Editing a minibinder against the MOSPD2 CRAL-TRIO domain

The binder covers a mostly helical patch on the CRAL-TRIO domain of human motile sperm domain-containing protein 2 (MOSPD2), where tryptophans, a methionine and aliphatic side chains lie beside several charged residues. It is a 65-residue minibinder that meets this surface with its second and third helices and the loop between them. All structures and outcomes here are computed predictions, untested by experiment.

Target sequence: ESSIPRWLLEIGVIYLHGYDKEGNKLFWIRVKYHVKDQKTILDKKKLIAFWLERYAKRENGKPVTVMFDLSETGINSIDMDFVRFIINCFKVYYPKYLSKIVIFDMPWLMNAAFKIVKTWLGPEAVSLLKFTSKNEVQDYVSVEYLPPHMGGTDPFKY

Starting binder sequence: MSRRRFIRMSRFFRRLLRRGQVTRRSLERLHDYIVDGEWNPDEAEELYDIFSDFVDQYREARRRQ

A model of the two together, with the target as the first chain:
């Protein structure tokens, strides 16, 4: 709804755009724009709900593919609470809407983070995780819907 | 992983946290320990707390420099 701060909507940490090769809408989470801040966590929940409700009204509730973009993240960008938050949002509040989670450009240190996360997820949810590099992400998403830093040609700018 | 070894390593890493001795090397050591092991849910929760605190302290130390 309109209670989402405009700056959060404009920064583009979370948005919907494009489709994967199976026709599922892409739900983008761009981690480099994430700021660790307890005060904004509720606003980020509202942002996720905002985008998913808009999608559900337009696409008859077809599932989404989460694009978890970790490019340009380093040690300073790791936020385990944010990782856990995103996973819980889809598992608890939107379980029917998740097709797969494509994780792009995972930095070295996030290996430990995701080792821990896999224990929380259980085997069904773990099977949805797809860890990809620039060459591998094209197995899931056509280059026309990938930005240039992922090897794509999509002119879209959020 | 044996329970005794897990307790020993967890105490070691928590000692580094208490002493403010989180460095790139100690973070790498914790990382490798987590990645190389197999963990049950209770152990994973403990490692989550330790790893999160390590990253936070490392981040804080970098900001001061």

Each mutant is made from the best design so far and compared with it. Edited positions always belong to the binder.

The first mutant is L27→F/H31→N/Y48→A. In helix 2, L27 touches the target's L109, while H31 lies against target W108, L109, N111 and A112 and hydrogen-bonds to the W108 backbone. In helix 3, Y48 meets target M80, D81 and W120. For this mutant, predicted affinity declines sharply. F27 and N31 make no lasting contact, A48 keeps only W120, and the binder's opening residues now reach the target. This suggests a shifted binder, though no single edit can be blamed.

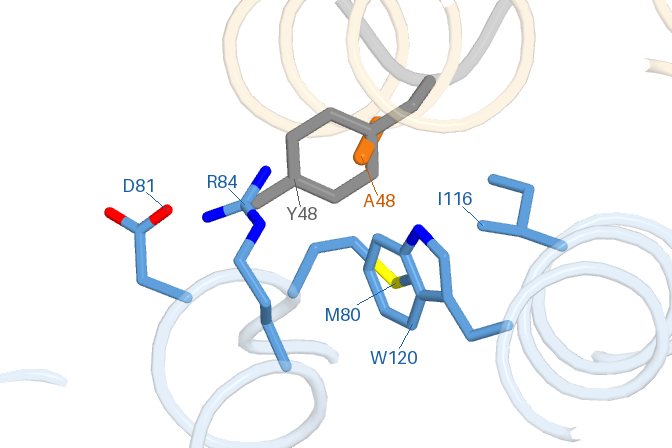
Y48→A near target M80, D81 and W120, with the old side chain gray, the new one orange and target residues blue. Dashes in these pictures mark polar contacts in a single prediction; the text counts only contacts that most of the models share.

H31→F/W39→F replaces the same histidine along with a loop tryptophan that rests on the target's K115. The consequence is much worse predicted binding. The model cannot place the binder reliably, so there are no new contacts to explain the loss.

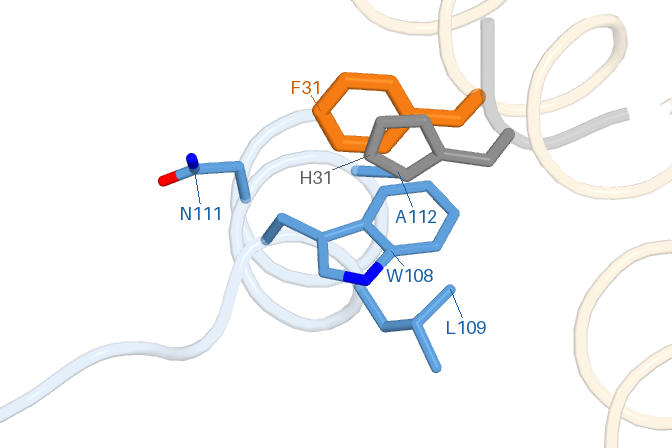
H31→F beside target W108, L109, N111 and A112.

L27→F/Y48→A/R59→A repeats the edits facing target L109 and the M80 patch. It also removes an arginine that hydrogen-bonds to the target backbone at N76 and I78 while sitting near the like-charged K36. Binding drops steeply, per the model, again without a dependable pose. The pair of edits shared with the first mutant is a plausible cause, but their separate effects are unknown.

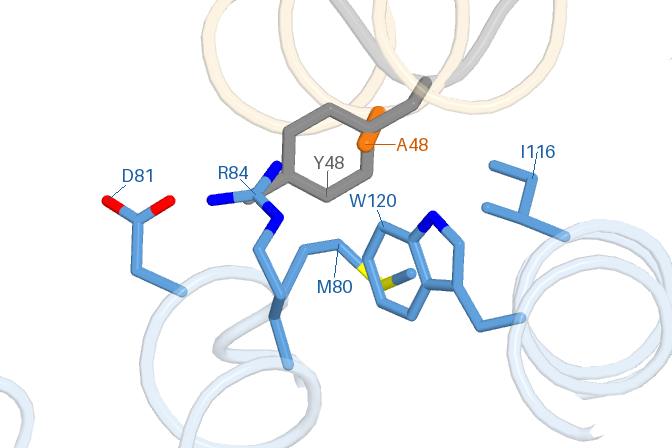
Y48→A with target M80, D81, R84, I116 and W120.

E28→I/D56→W replaces two acids: E28 in helix 2 lies against the target's W108, and D56 in helix 3 forms a salt bridge with target K36. Predicted affinity improves, and both edits are carried forward. I28 still touches W108, while W56 finds no steady partner. Elsewhere, the binder's Y48 gains contacts with target R84, I116 and the M80 backbone. Isoleucine probably suits an indole ring better than glutamate does, although this mutant does not isolate it.

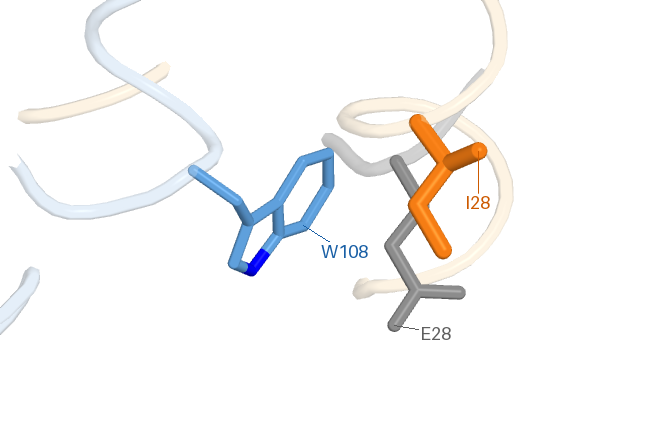
E28→I beside target W108.

Y48→F/V55→W alters helix 3. Y48 now sits among target M80, R84, A113, I116 and W120, hydrogen-bonding to the M80 backbone, and V55 touches target I75 and M80. Modelled binding worsens. F48 keeps most of the packing but lacks the hydroxyl for that bond. W55 reaches widely, including to target L109 and M110, yet the binder's E38 loses its salt bridge to target K115. Either the missing hydroxyl or the added bulk could be responsible.

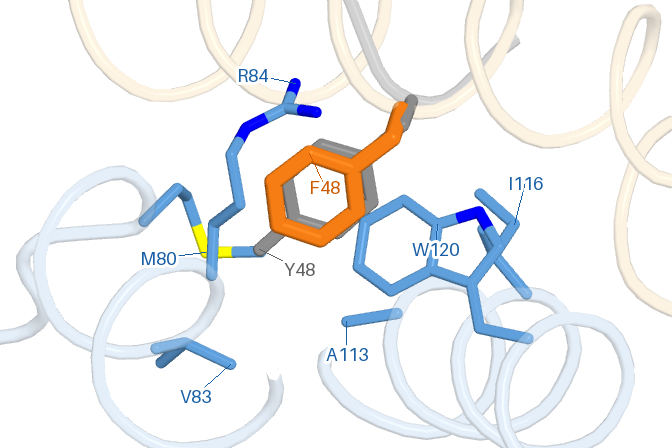
Y48→F among target M80, R84, A113, I116 and W120.

In D49→Q/F51→W/R59→H, the aspartate pairs with target R84, the phenylalanine touches target M80, L109 and A112, and the arginine meets target N76 and I78. Binding probably drops, per the model, and the edits are set aside. Q49 loses the salt bridge, W51 trades M80 for target A113, and H59 moves to target I75. Losing the charge pair may contribute, as may fitting a larger ring into the interface.

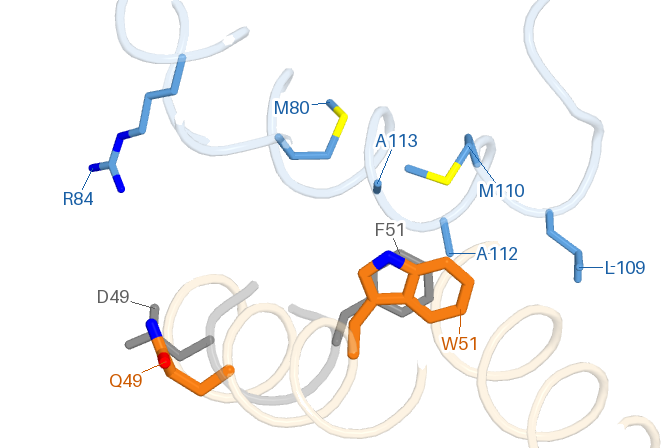
F51→W and D49→Q with target M80, R84, L109, A112 and A113.

P41→L/Y48→A/S52→Q runs along helix 3. P41 only grazes the target's T119, Y48 fills the patch around target M80 and W120, and S52 touches M80. Predicted affinity improves, and all three edits are kept. L41 lies against T119 and W120, and A48 still meets target M80, I116 and W120. Q52 reaches target K36 and hydrogen-bonds to the target backbone at I78 and M80.

Y48→A appeared in two much poorer mutants, so its context matters. Glutamine may take over the tyrosine's backbone bonding while leucine adds nonpolar contact, but the gain belongs to the set.

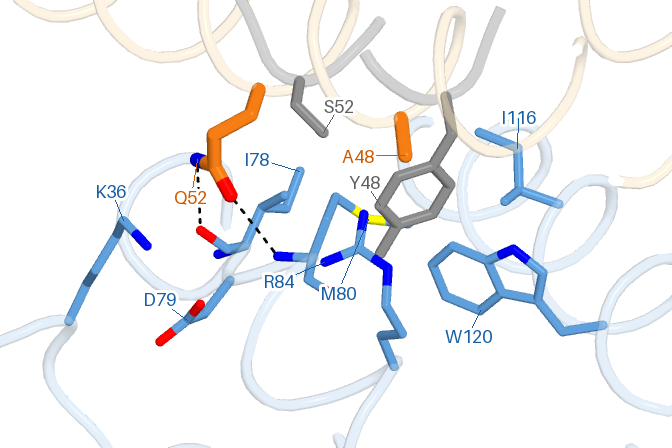
Y48→A and S52→Q with target K36, I78, M80, I116 and W120.

R59→L replaces an arginine that now touches only the target's N76. Computed binding holds about level, and the edit is not kept. Leucine contacts target I75 and N76, suggesting that this position does not need a positive charge.

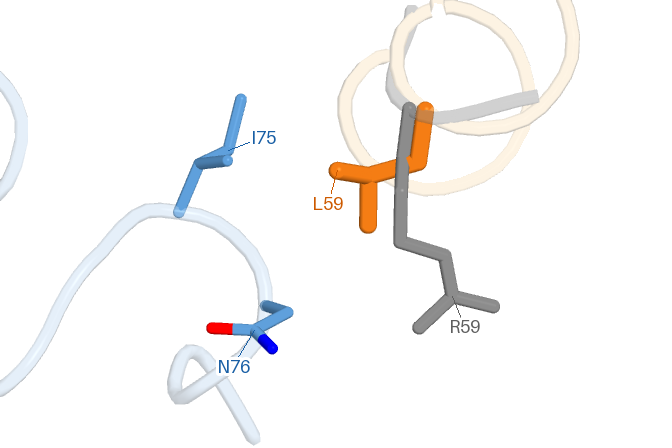
R59→L beside target I75 and N76.

H31→L/I34→G/N40→Y changes the histidine on target W108, L109 and A112, a helix 2 isoleucine on target A112, K115 and I116, and a loop asparagine that brushes target T119. Binding falls steeply, per the model, and no reliable pose emerges. Glycine removes a nonpolar side chain and tends to destabilize helices, which makes it a suspect, but no contacts are available to support this.

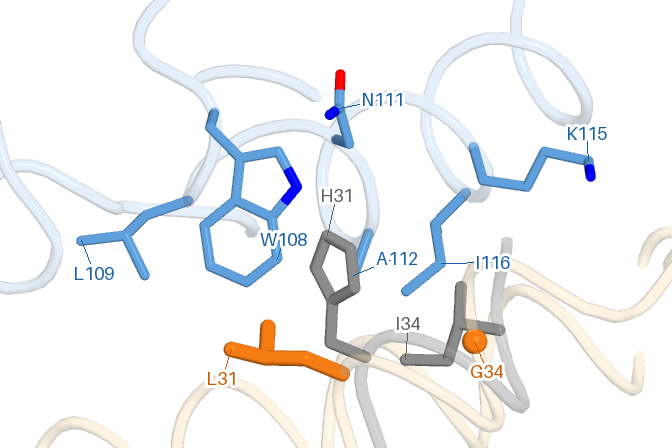
H31→L and I34→G with target W108, L109, A112, K115 and I116.

H31→F/Q52→T/V55→L revisits that histidine, together with the glutamine bonded to the target backbone and the valine on target I75 and I78. Predicted affinity holds roughly steady, so the best design so far stands. F31 touches target I75, L109 and A112, T52 loses the backbone bonds, and L55 keeps the valine's partners. New bonds from the binder's R59 to the target backbone may compensate. Histidine at 31 is evidently replaceable in this setting.

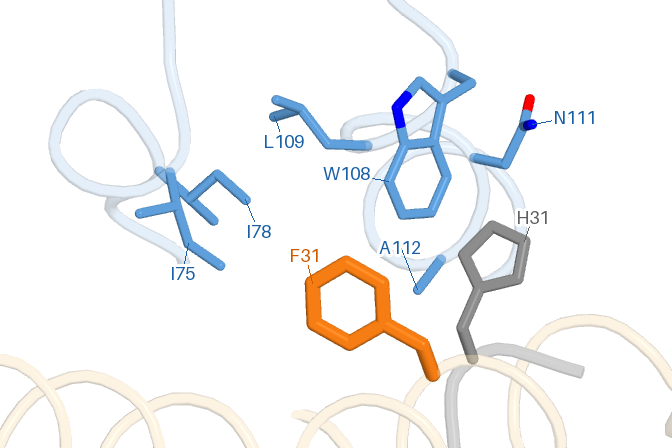
H31→F among target I75, W108, L109 and A112.

W56→D restores the starting aspartate in place of a tryptophan with no steady target contact. Predicted binding improves slightly, and the edit is carried forward. D56 regains its salt bridge with target K36, the likely source of the gain. This also suggests that E28→I drove the earlier improvement, though the surrounding sequence has since changed.

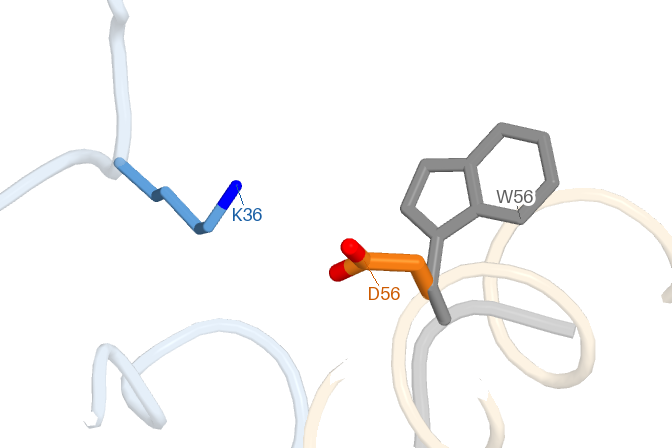
W56→D beside target K36.

E45→I removes a helix 3 glutamate that forms a salt bridge with the target's R84 and a hydrogen bond with its W120. Binding drops, per the model. I45 touches R84 but can make neither bond, and the binder's L41 loses contact with target T119 and W120. The site appears to need the polar interactions that a carboxylate supplies.

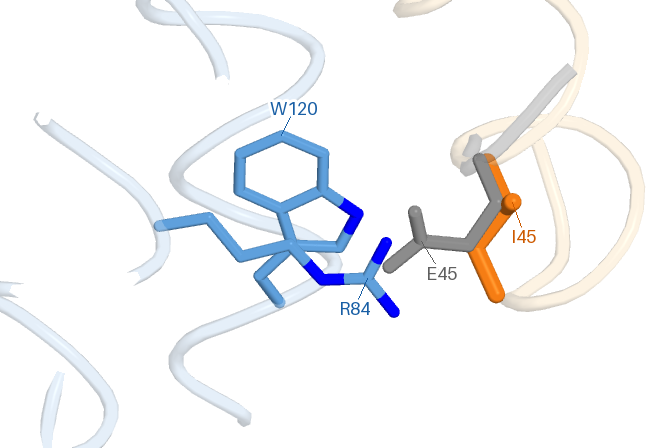
E45→I with target R84 and W120.

E45→D shortens the same glutamate, the partner of target R84 and W120, by one carbon. For this mutant, predicted affinity is about unchanged, and glutamate stays. D45 preserves both the salt bridge and the hydrogen bond. Read alongside the isoleucine result, this suggests that the acidic group matters more than side-chain length.

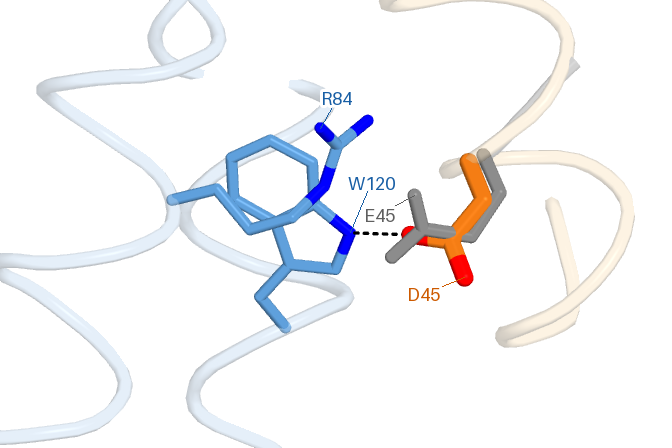
E45→D with target R84 and W120.

W39→F alone changes the loop residue resting on the target's K115. Modelled binding holds, and the edit is not adopted. F39 only skims target T119, and the binder's E38 loses its salt bridge to K115, apparently at little cost. That points toward H31→F in the early mutant that paired these edits, yet F31 was tolerated later, so that loss probably depended on the combination or the background.

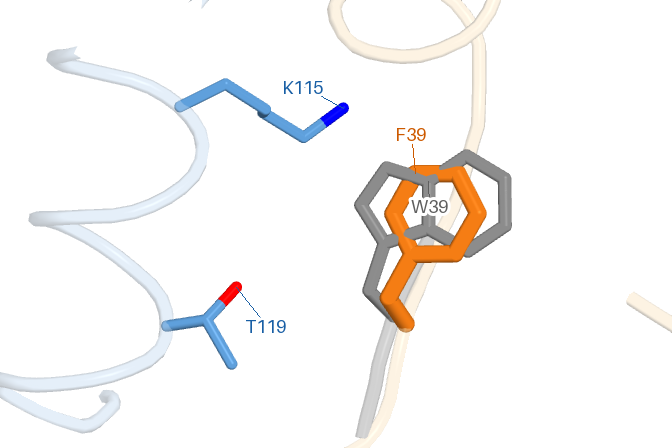
W39→F near target K115 and T119.

E45→D/F51→L/R59→A combines the shorter acid facing target R84 and W120 with edits to the phenylalanine on target I78, M80, L109 and A112 and the arginine on target N76. Binding stays about the same, per the model, and nothing is carried forward. D45 keeps both polar bonds, L51 touches target A112 and A113, and A59 hardly reaches N76. A smaller nonpolar residue seems acceptable at 51 in this combination.

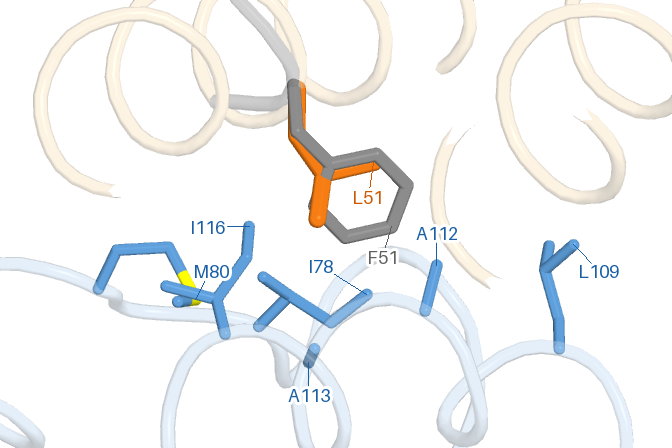
F51→L among target I78, M80, L109, A112 and A113.

A48→V/Q52→R/D56→T changes the alanine on target M80, I116 and W120, the glutamine bonded to the target's I78 and M80 backbone, and the aspartate paired with target K36. Predicted affinity declines sharply. V48 keeps the same neighbors, R52 swaps the backbone bonds for a salt bridge to target D81, and T56 loses K36. The binder's E45 also loses target W120. Earlier mutants tolerated losing the bonds at 52 or 56 separately, so the cause may be their joint loss or crowding by the larger side chains.

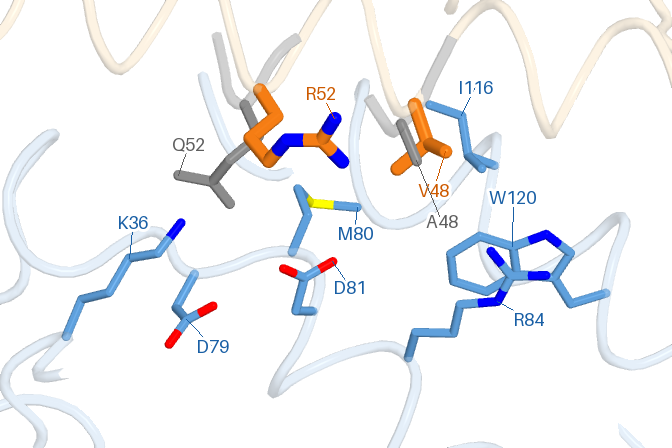
A48→V and Q52→R with target K36, M80, D81, I116 and W120.

The best design overall carries E28→I/P41→L/Y48→A/S52→Q, with position 56 back at aspartate. It is predicted to bind far better than the start, and its interface is modelled with confidence.

Final binder sequence: MSRRRFIRMSRFFRRLLRRGQVTRRSLIRLHDYIVDGEWNLDEAEELADIFQDFVDQYREARRRQ

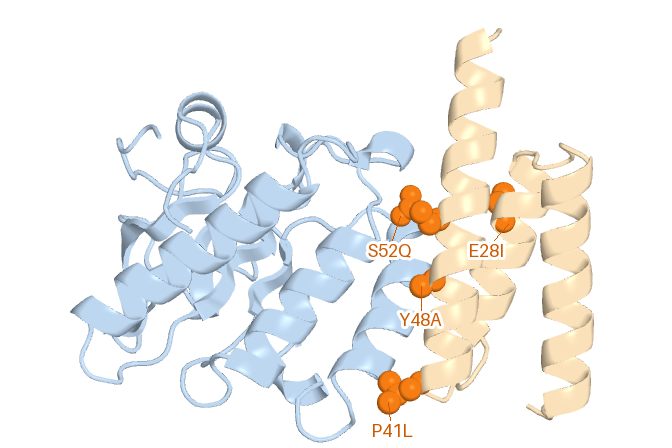
The final complex, with the target pale blue, the binder pale orange and side chains that differ from the start as orange spheres.

The predictions favor a largely nonpolar binder face with acids placed opposite the target's basic residues. On helix 2, L27, I28, H31, I34 and V35 cover the target from W108 to I116. Histidine is the safest choice at 31, although phenylalanine fits in one combination. On helix 3, the favored set is leucine at 41 against target T119 and W120, alanine at 48, and glutamine at 52 bonding to the target backbone, with nonpolar side chains at 51 and 55. Single edits give the clearest support to an acid at 45, facing target R84 and W120, and more modestly to aspartate at 56, facing target K36. Binder positions 39 and 59 tolerate some change.

The predictions disfavor replacing those two acids with nonpolar side chains. Less certainly, because the edits came in groups, they argue against phenylalanine at 27, asparagine or leucine at 31, glycine at 34, tryptophan at 51 or 55, and valine at 48 combined with arginine at 52.